# Reshaping a nanobody against a DUF4829 domain

The starting design is a nanobody that rests all three CDR loops on a patch of strands and neighboring loops in its target, a DUF4829 domain-containing protein from Micrococcales.

Target sequence: MLIIGLLAGCASRPSASITLPAAGADPRTVLSVYLQALKAGDCKTASRLATSTFSFGSGELCGHVKVWSYTEPGQPALPGNGEAIFSTNLSITGADASMNNGKNTWFYVLKQQADGQWRLVGGGSGP

Starting nanobody: QVQLQESGGGLVQAGGSLRLSCAASGHTSSIFNMGWFRQAPGKEREFVGAILWPFGITSYADSVKDRFTISRDNAKNTVYLEMNNLKPEDTAVYYCAALLDFDEGFTSPESYDYWGQGTQVTVSS

This is the structural model for those sequences.
């Protein structure tokens, strides 16, 4: 009777991936996961949490600046049309002339889509 | 350091339309959102609607949704309230207000930093 002991070699762990929010996640949870992706430079995950209209010119920073840290989003303003607006602070580098390196207040807009999921649709530095 | 001046109020028959204006002056570049409130005799000042900075997002009280529209002309530092299909219940003094900082409580009068003097809207039956 041959006993074959298989030492399972440690497969190299894949890079930690950010878990997408569960179906029906509230907009704060969606934004929190997006901010994790943004800090990690994981722009594939970031884009899955946003609509196609969310681009660099409309508040998307992933792939355009390095985000070193962020504040967790607080309570949103709720305009009542399936929209949620959050204020956060980002520490960034690699900014262009329209932004400063360092701490920046950044606003994010999420909108509930027809499938019931919240997605980022816009944002920016404010007035 | 922000001054607000409403105009465009008046007397109108039920079903009619009015356009109110709120001209802002002073340190207007710091305004995060502009709100419209109204106060009927013997009642508390109530939220009508607001236009918030990012992308000009608008919010309306349920009683005026689909009848009132808020817009902004940045070149004139002016916010408009277009009121259509007016009802006698819309009779009130209408106020514009400015909120300088982000505040999730933008429907509460207590959140607003600057106020206009108001303009009377009277809707006759």
């Amino acid at each position: 009777m041959l006993i074959i002991g298989l030492l399972a070699g440690c497969a190299s762990r894949p890079s930690a991936s950010i878990t997408l929010p569960a179906a029906g996640a509230d907009p704060r949870t969606v934004l929190s996961v997006y901010l994790q992706a943004l800090k990690a430079g994981d722009c594939k995950t970031a884009s899955r949490l946003a609509t196609s209209t969310f681009s660099f010119g409309s508040g998307e920073l992933c792939g355009h600046v390095k985000v070193w840290s962020y504040t967790e989003p607080g309570q949103p303003a709720l305009p009542g049309n399936g929209e949620a607006i959050f204020s956060t602070n980002l520490s960034i580098t690699g900014a262009d002339a329209s932004m400063n390196n360092g701490k920046n207040t950044w606003f994010y807009v999420l909108k509930q889509q027809a499938d019931g999921q919240w997605r980022l649709v816009g944002g920016g530095s404010g007035p | 350091q922000v001054q607000l001046q409403e105009s465009g109020g008046g007397l109108v028959q039920a079903g009619g339309s009015l356009r109110l204006s709120c001209a802002a002056s002073g340190h207007t570049s710091s305004i995060f959102n502009m709100g419209w409130f109204r106060q009927a005799p013997g009642k508390e000042r109530e939220f009508v609607g607001a236009i918030l900075w990012p992308f000009g997002i608008t919010s309306y009280a349920d009683s005026v949704k689909d009848r009132f529209t808020i817009s902004r002309d940045n070149a004139k530092n002016t916010v408009y309230l277009e009121m259509n299909n007016l009802k006698p219940e819309d009779t009130a003094v209408y106020y514009c207000a400015a909120l300088l900082d982000f505040d999730e409580g933008f429907t509460s009068p207590e959140s607003y930093d600057y106020w206009g003097q108001g303009t009377q809207v009277t809707v006759s039956s």

Numbering runs sequentially along each chain, without an antibody scheme. In the binder's CDR1, Phe32 touches target Phe107 and Pro127. CDR2 covers target Pro79, Ile85 and Val109, while CDR3 sets Phe102 against target Ala77, Ile85, Phe86, Ser87 and Phe107. Every structure and binding effect here is a computed estimate, presumably sensible but never measured.

## Design 1: S29A and L52F

Binder Ser29 grazes target Pro127, and binder Leu52 rests on target Ile85. What do alanine and phenylalanine do in their places?

Prediction: Computed binding goes up, and both mutations enter the parent sequence, the running best. Ala29 still only grazes, while Phe52 spans target Pro79 and Ile85. The broader ring plausibly covers more nonpolar surface, though neither mutation is tested alone.

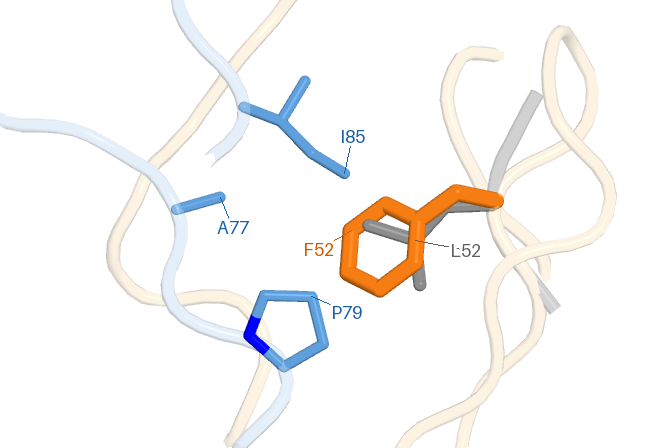
L52F near target Ala77, Pro79 and Ile85, with the old side chain gray, the new one orange and target residues blue. Here and below, any dashes link polar atoms that lie close in one sampled model; some don't hold up in repeat predictions, and the text doesn't count them.

## Design 2: F55S

Phe55, in CDR2, leans on target Val109. How does a small, polar serine compare?

Prediction: It is predicted to bind far worse, so the parent sequence stays. No reliable pose emerges, but serine probably leaves a hydrophobic strand surface uncovered.

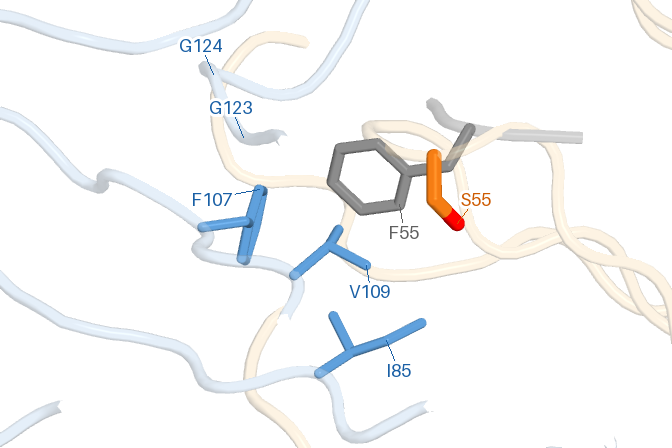
F55S beside target Ile85, Phe107 and Val109.

## Design 3: S30R and I57V

CDR1's Ser30 has no steady partner, while CDR2's Ile57 touches target Pro79, Glu83, Ile85 and Val109. What follows from arginine at 30 and a shorter valine at 57?

Prediction: The calculation favors the pair, and both are carried forward. Arg30 brushes target Pro127, Val57 keeps only target Pro79 and Ile85, and binder Phe52 gains target Ala77. These contacts do not clearly explain the gain or assign it to either mutation.

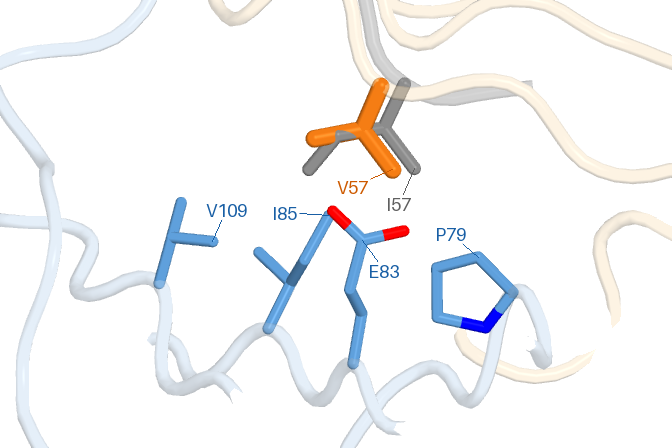
I57V among target Pro79, Glu83, Ile85 and Val109.

## Design 4: R30F and F52Y

Binder Arg30 skims target Pro127, and binder Phe52 sits on target Ala77, Pro79 and Ile85. Suppose they become phenylalanine and tyrosine: which way does binding move?

Prediction: Computed binding goes down sharply, with no dependable pose, and neither mutation is kept. Either could be responsible.

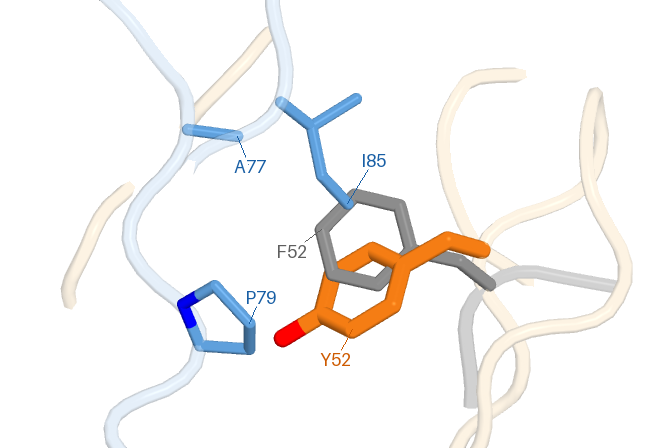
F52Y with target Ala77, Pro79 and Ile85.

## Design 5: F32L and F52P

Binder Phe32 contacts target Phe107 and Pro127, while binder Phe52 covers target Ala77, Pro79 and Ile85. What if leucine and proline replace the two rings?

Prediction: The pair is strongly disfavored by the calculation and is dropped. The binder cannot be placed with confidence. Both mutations remove aromatic surface, and proline may also distort CDR2.

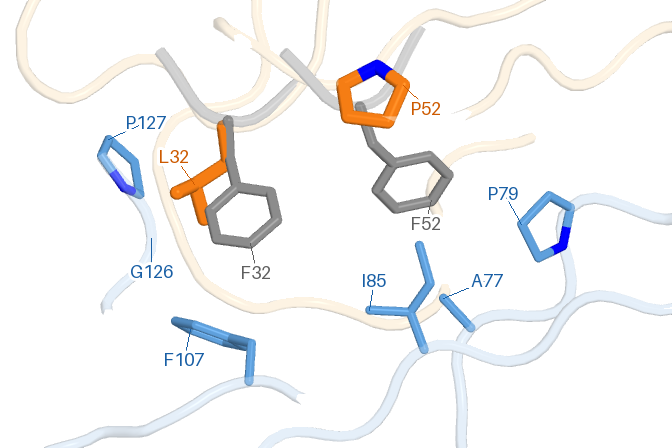
F52P and F32L laid onto the earlier pose, near target Pro79, Ile85, Phe107 and Pro127.

## Design 6: F52Y

Now the binder ring against target Ala77, Pro79 and Ile85 changes alone. What does one added hydroxyl do?

Prediction: It is predicted to impair binding severely, and Phe52 stays. Again there is no trustworthy pose, so tyrosine could by itself account for design 4. A hydroxyl buried among nonpolar side chains probably gives up water without finding a hydrogen-bond partner.

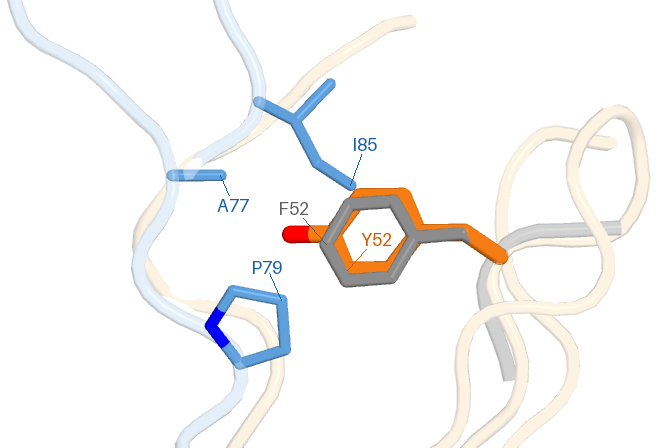
F52Y against target Ala77, Pro79 and Ile85.

## Design 7: P54L

CDR2's Pro54 lies against target Gly126 and Pro127. How does leucine fare there?

Prediction: Computed binding falls steeply, and proline is retained. Leu54 touches target Gly124 instead, while binder Phe52 loses target Ala77 and binder Phe55 loses target Ile85. Proline's restricted backbone may hold the neighboring rings in position.

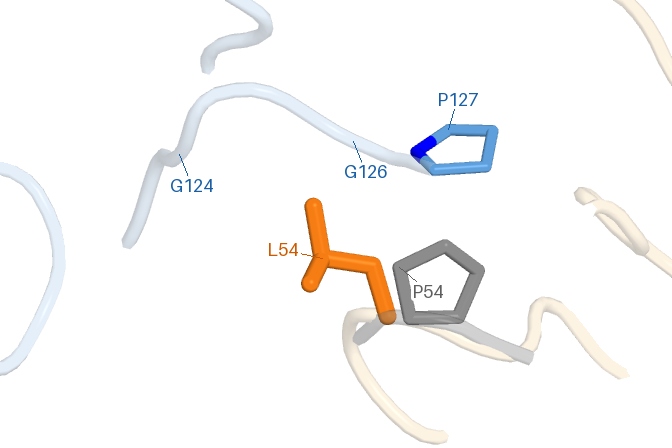
P54L near target Gly124, Gly126 and Pro127.

## Design 8: P54Y and V57Y

Binder Pro54 meets target Gly126 and Pro127, and binder Val57 meets target Pro79 and Ile85. What do two tyrosines bring?

Prediction: This design is predicted to bind much worse and is set aside. Tyr54 touches target Pro127, and Tyr57 hydrogen-bonds to target Glu83 and contacts Val109. Yet binder Phe52 leaves target Ala77 and Pro79, suggesting that the new contacts displace more valuable packing.

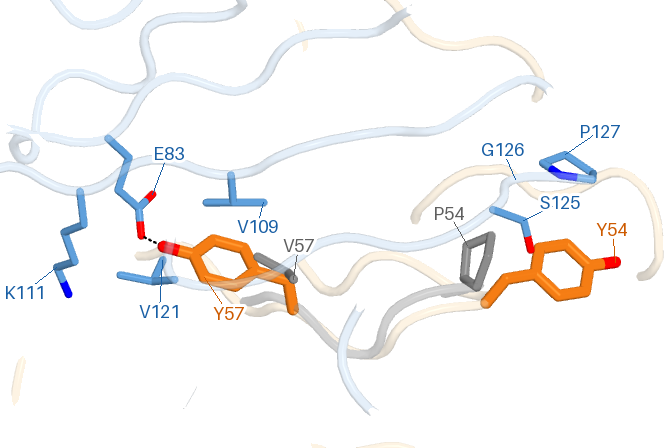
V57Y and P54Y near target Glu83, Val109 and Pro127, with the old binder laid onto the new pose.

## Design 9: V57F and F102V

Binder Val57 touches target Pro79 and Ile85, while CDR3's Phe102 covers target Ala77, Ile85, Phe86, Ser87 and Phe107. What happens when they trade side chains?

Prediction: The calculation heavily disfavors the swap, which is discarded. With no credible pose, we can only suspect crowding at 57, lost coverage at 102, or both.

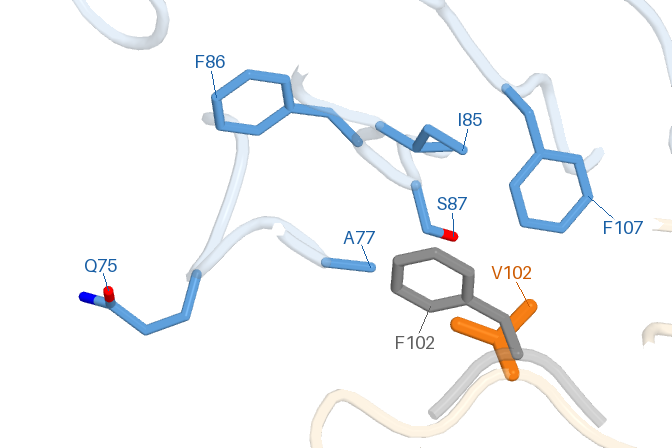
F102V laid onto the earlier pose, by target Ala77, Ile85, Ser87 and Phe107.

## Design 10: E104G

In the parent sequence, CDR3's Glu104 rests against target Ala77. What comes of removing its side chain?

Prediction: Computed binding goes up greatly, and E104G joins the parent sequence. Gly104 makes no steady contact, but the pose shifts. Binder Thr28 now hydrogen-bonds to the backbone of target Pro127, and binder Ala29 bonds backbone to backbone with target Gly126. Binder Phe32 takes over the patch that Phe102 covered, and Pro54 moves to target Gly124 and Ser125. Losing bulk or charge, or gaining flexibility, may permit this reseating.

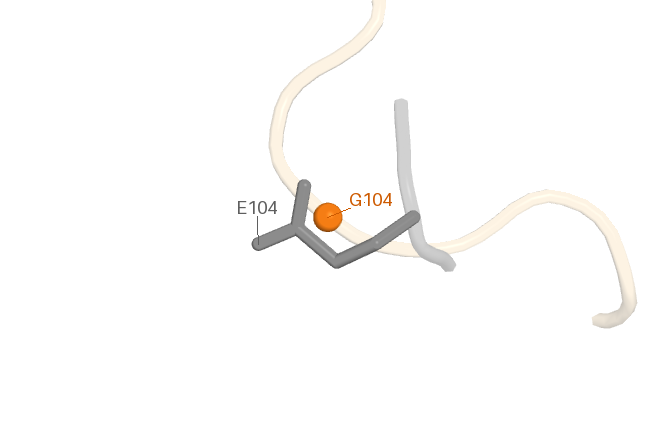
E104G, with the old binder laid onto the new pose.

## Design 11: T28Q and V57K

Binder Thr28 holds target Pro127, and binder Val57 now touches target Pro79, Glu83 and Ile85. How do glutamine and lysine suit these sites?

Prediction: Together they are predicted to impair binding greatly, and neither is adopted. No convincing pose remains. Glutamine may miss threonine's hydrogen bond, or lysine's charge may sit poorly on a mostly nonpolar surface despite the nearby glutamate.

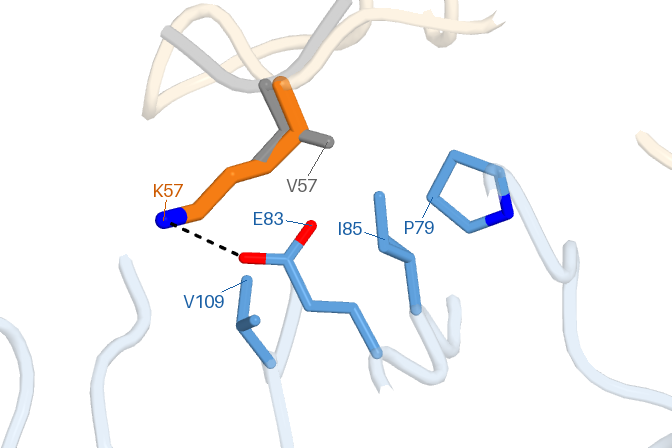
V57K beside target Pro79, Glu83, Ile85 and Val109.

## Design 12: R30S and F32W

Binder Arg30 now brushes target Thr105 and Phe107, and binder Phe32 covers target Ala77, Ile85, Phe86, Ser87 and Phe107. What do serine and tryptophan change?

Prediction: Computed binding drops a long way, so the parent sequence stands. Ser30 hydrogen-bonds to target Thr105, Trp32 keeps the same partners, and binder Phe106 loses target Ala77. The larger ring may nudge CDR3 aside, but the contacts hardly explain so large a loss.

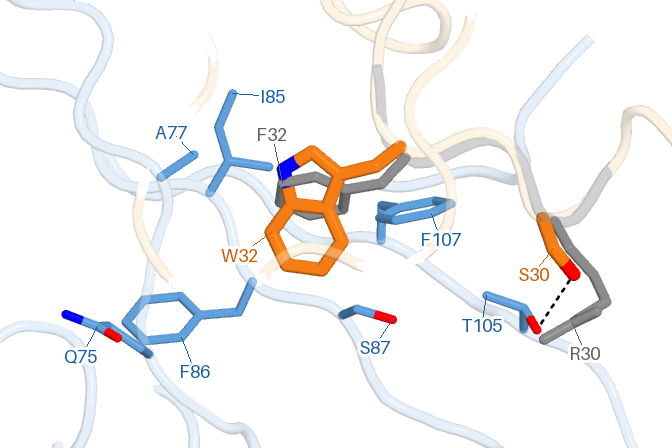
F32W and R30S near target Ala77, Ile85, Thr105 and Phe107.

## Design 13: P54Q and F102M

Binder Pro54 lies on target Gly124 and Ser125, and binder Phe102 now on target Pro76 and Ala77. What if glutamine and methionine stand in?

Prediction: The design is predicted to bind far worse and is not kept. Its placement is uncertain. Exchanging rigid rings for flexible chains may loosen either loop.

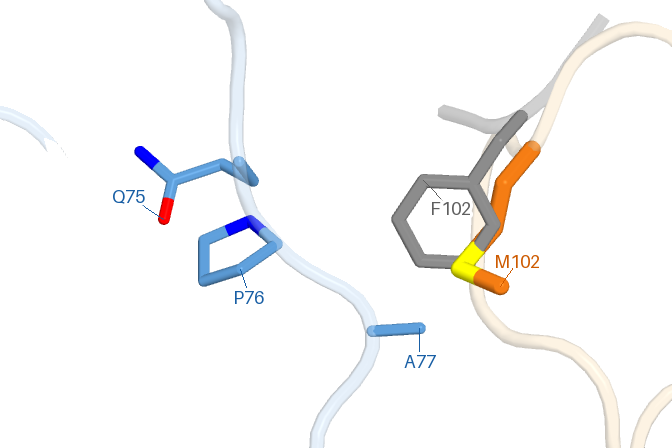
F102M laid onto the earlier pose, next to target Gln75, Pro76 and Ala77.

## Design 14: F52M

Binder Phe52 still covers target Ala77, Pro79 and Ile85. How does methionine, also hydrophobic, compare?

Prediction: Methionine is strongly disfavored by the calculation, leaving no reliable pose, and Phe52 remains. Hydrophobicity alone seems insufficient, and a flat, rigid ring probably fits better than a slender, mobile chain.

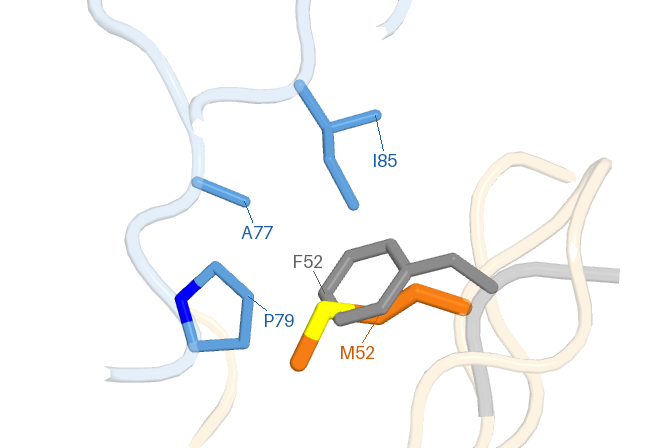
F52M among target Ala77, Pro79 and Ile85.

## Design 15: P54R

Binder Pro54 contacts target Gly124 and Ser125. What does arginine, a hydrogen-bond donor, do here?

Prediction: Computed binding goes down, and proline stays. Arg54 bonds to target Ser125 and to the backbones of Ser125 and Gly126. However, binder Thr28 loses its hydrogen bond, Ile31 its contact with target Pro127, and Trp53 its contact with target Gly126. The new bonds apparently do not repay these losses.

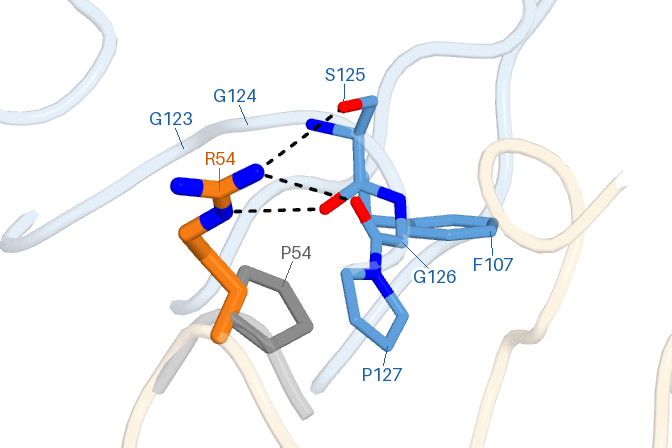
P54R along target Gly124, Ser125, Gly126 and Pro127.

## Design 16: F55I

Binder Phe55 now spreads across target Ile85, Phe107, Tyr108, Val109, Gly122 and Gly123. What is the effect of isoleucine?

Prediction: It is predicted to impair binding and is not retained. Ile55 reaches only target Val109 and Gly122. Glycines leave a strand's backbone exposed, and a flat ring likely covers it better than a branched chain.

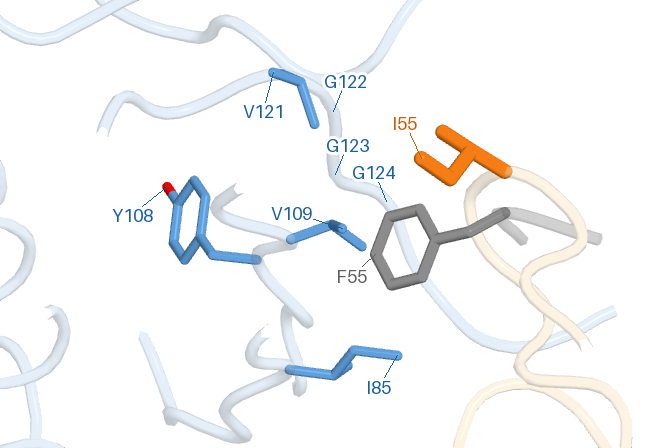
F55I over target Ile85, Val109, Gly122 and Gly123.

## What this target wants

The best design by prediction is design 10, which carries S29A, S30R, L52F, I57V and E104G and has a confidently modelled interface.

Final nanobody: QVQLQESGGGLVQAGGSLRLSCAASGHTARIFNMGWFRQAPGKEREFVGAIFWPFGVTSYADSVKDRFTISRDNAKNTVYLEMNNLKPEDTAVYYCAALLDFDGGFTSPESYDYWGQGTQVTVSS

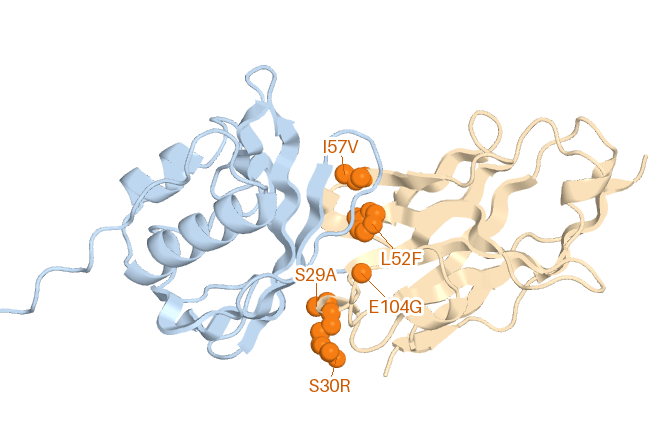
The final complex, with the target pale blue, the binder pale orange and side chains that differ from the start as orange spheres.

The predictions favor flat, nonpolar rings around target Ile85. Binder Phe52 covers target Ala77 and Pro79, and binder Phe55 covers target Val109 and the strand glycines. Binder Phe32 and Phe102 also pack at the interface, though they are only mutated in pairs.

Around these rings, the calculation prefers proline at binder position 54 and glycine at 104. Paired mutations suggest a compact valine at 57. In the favored pose, binder Thr28, Ala29 and Ser59 secure the edges through hydrogen bonds to the target backbone.

The predictions argue against a hydroxyl or a flexible chain at 52, a smaller side chain at 55, replacing Pro54, and adding hydrogen bonds at the expense of existing packing.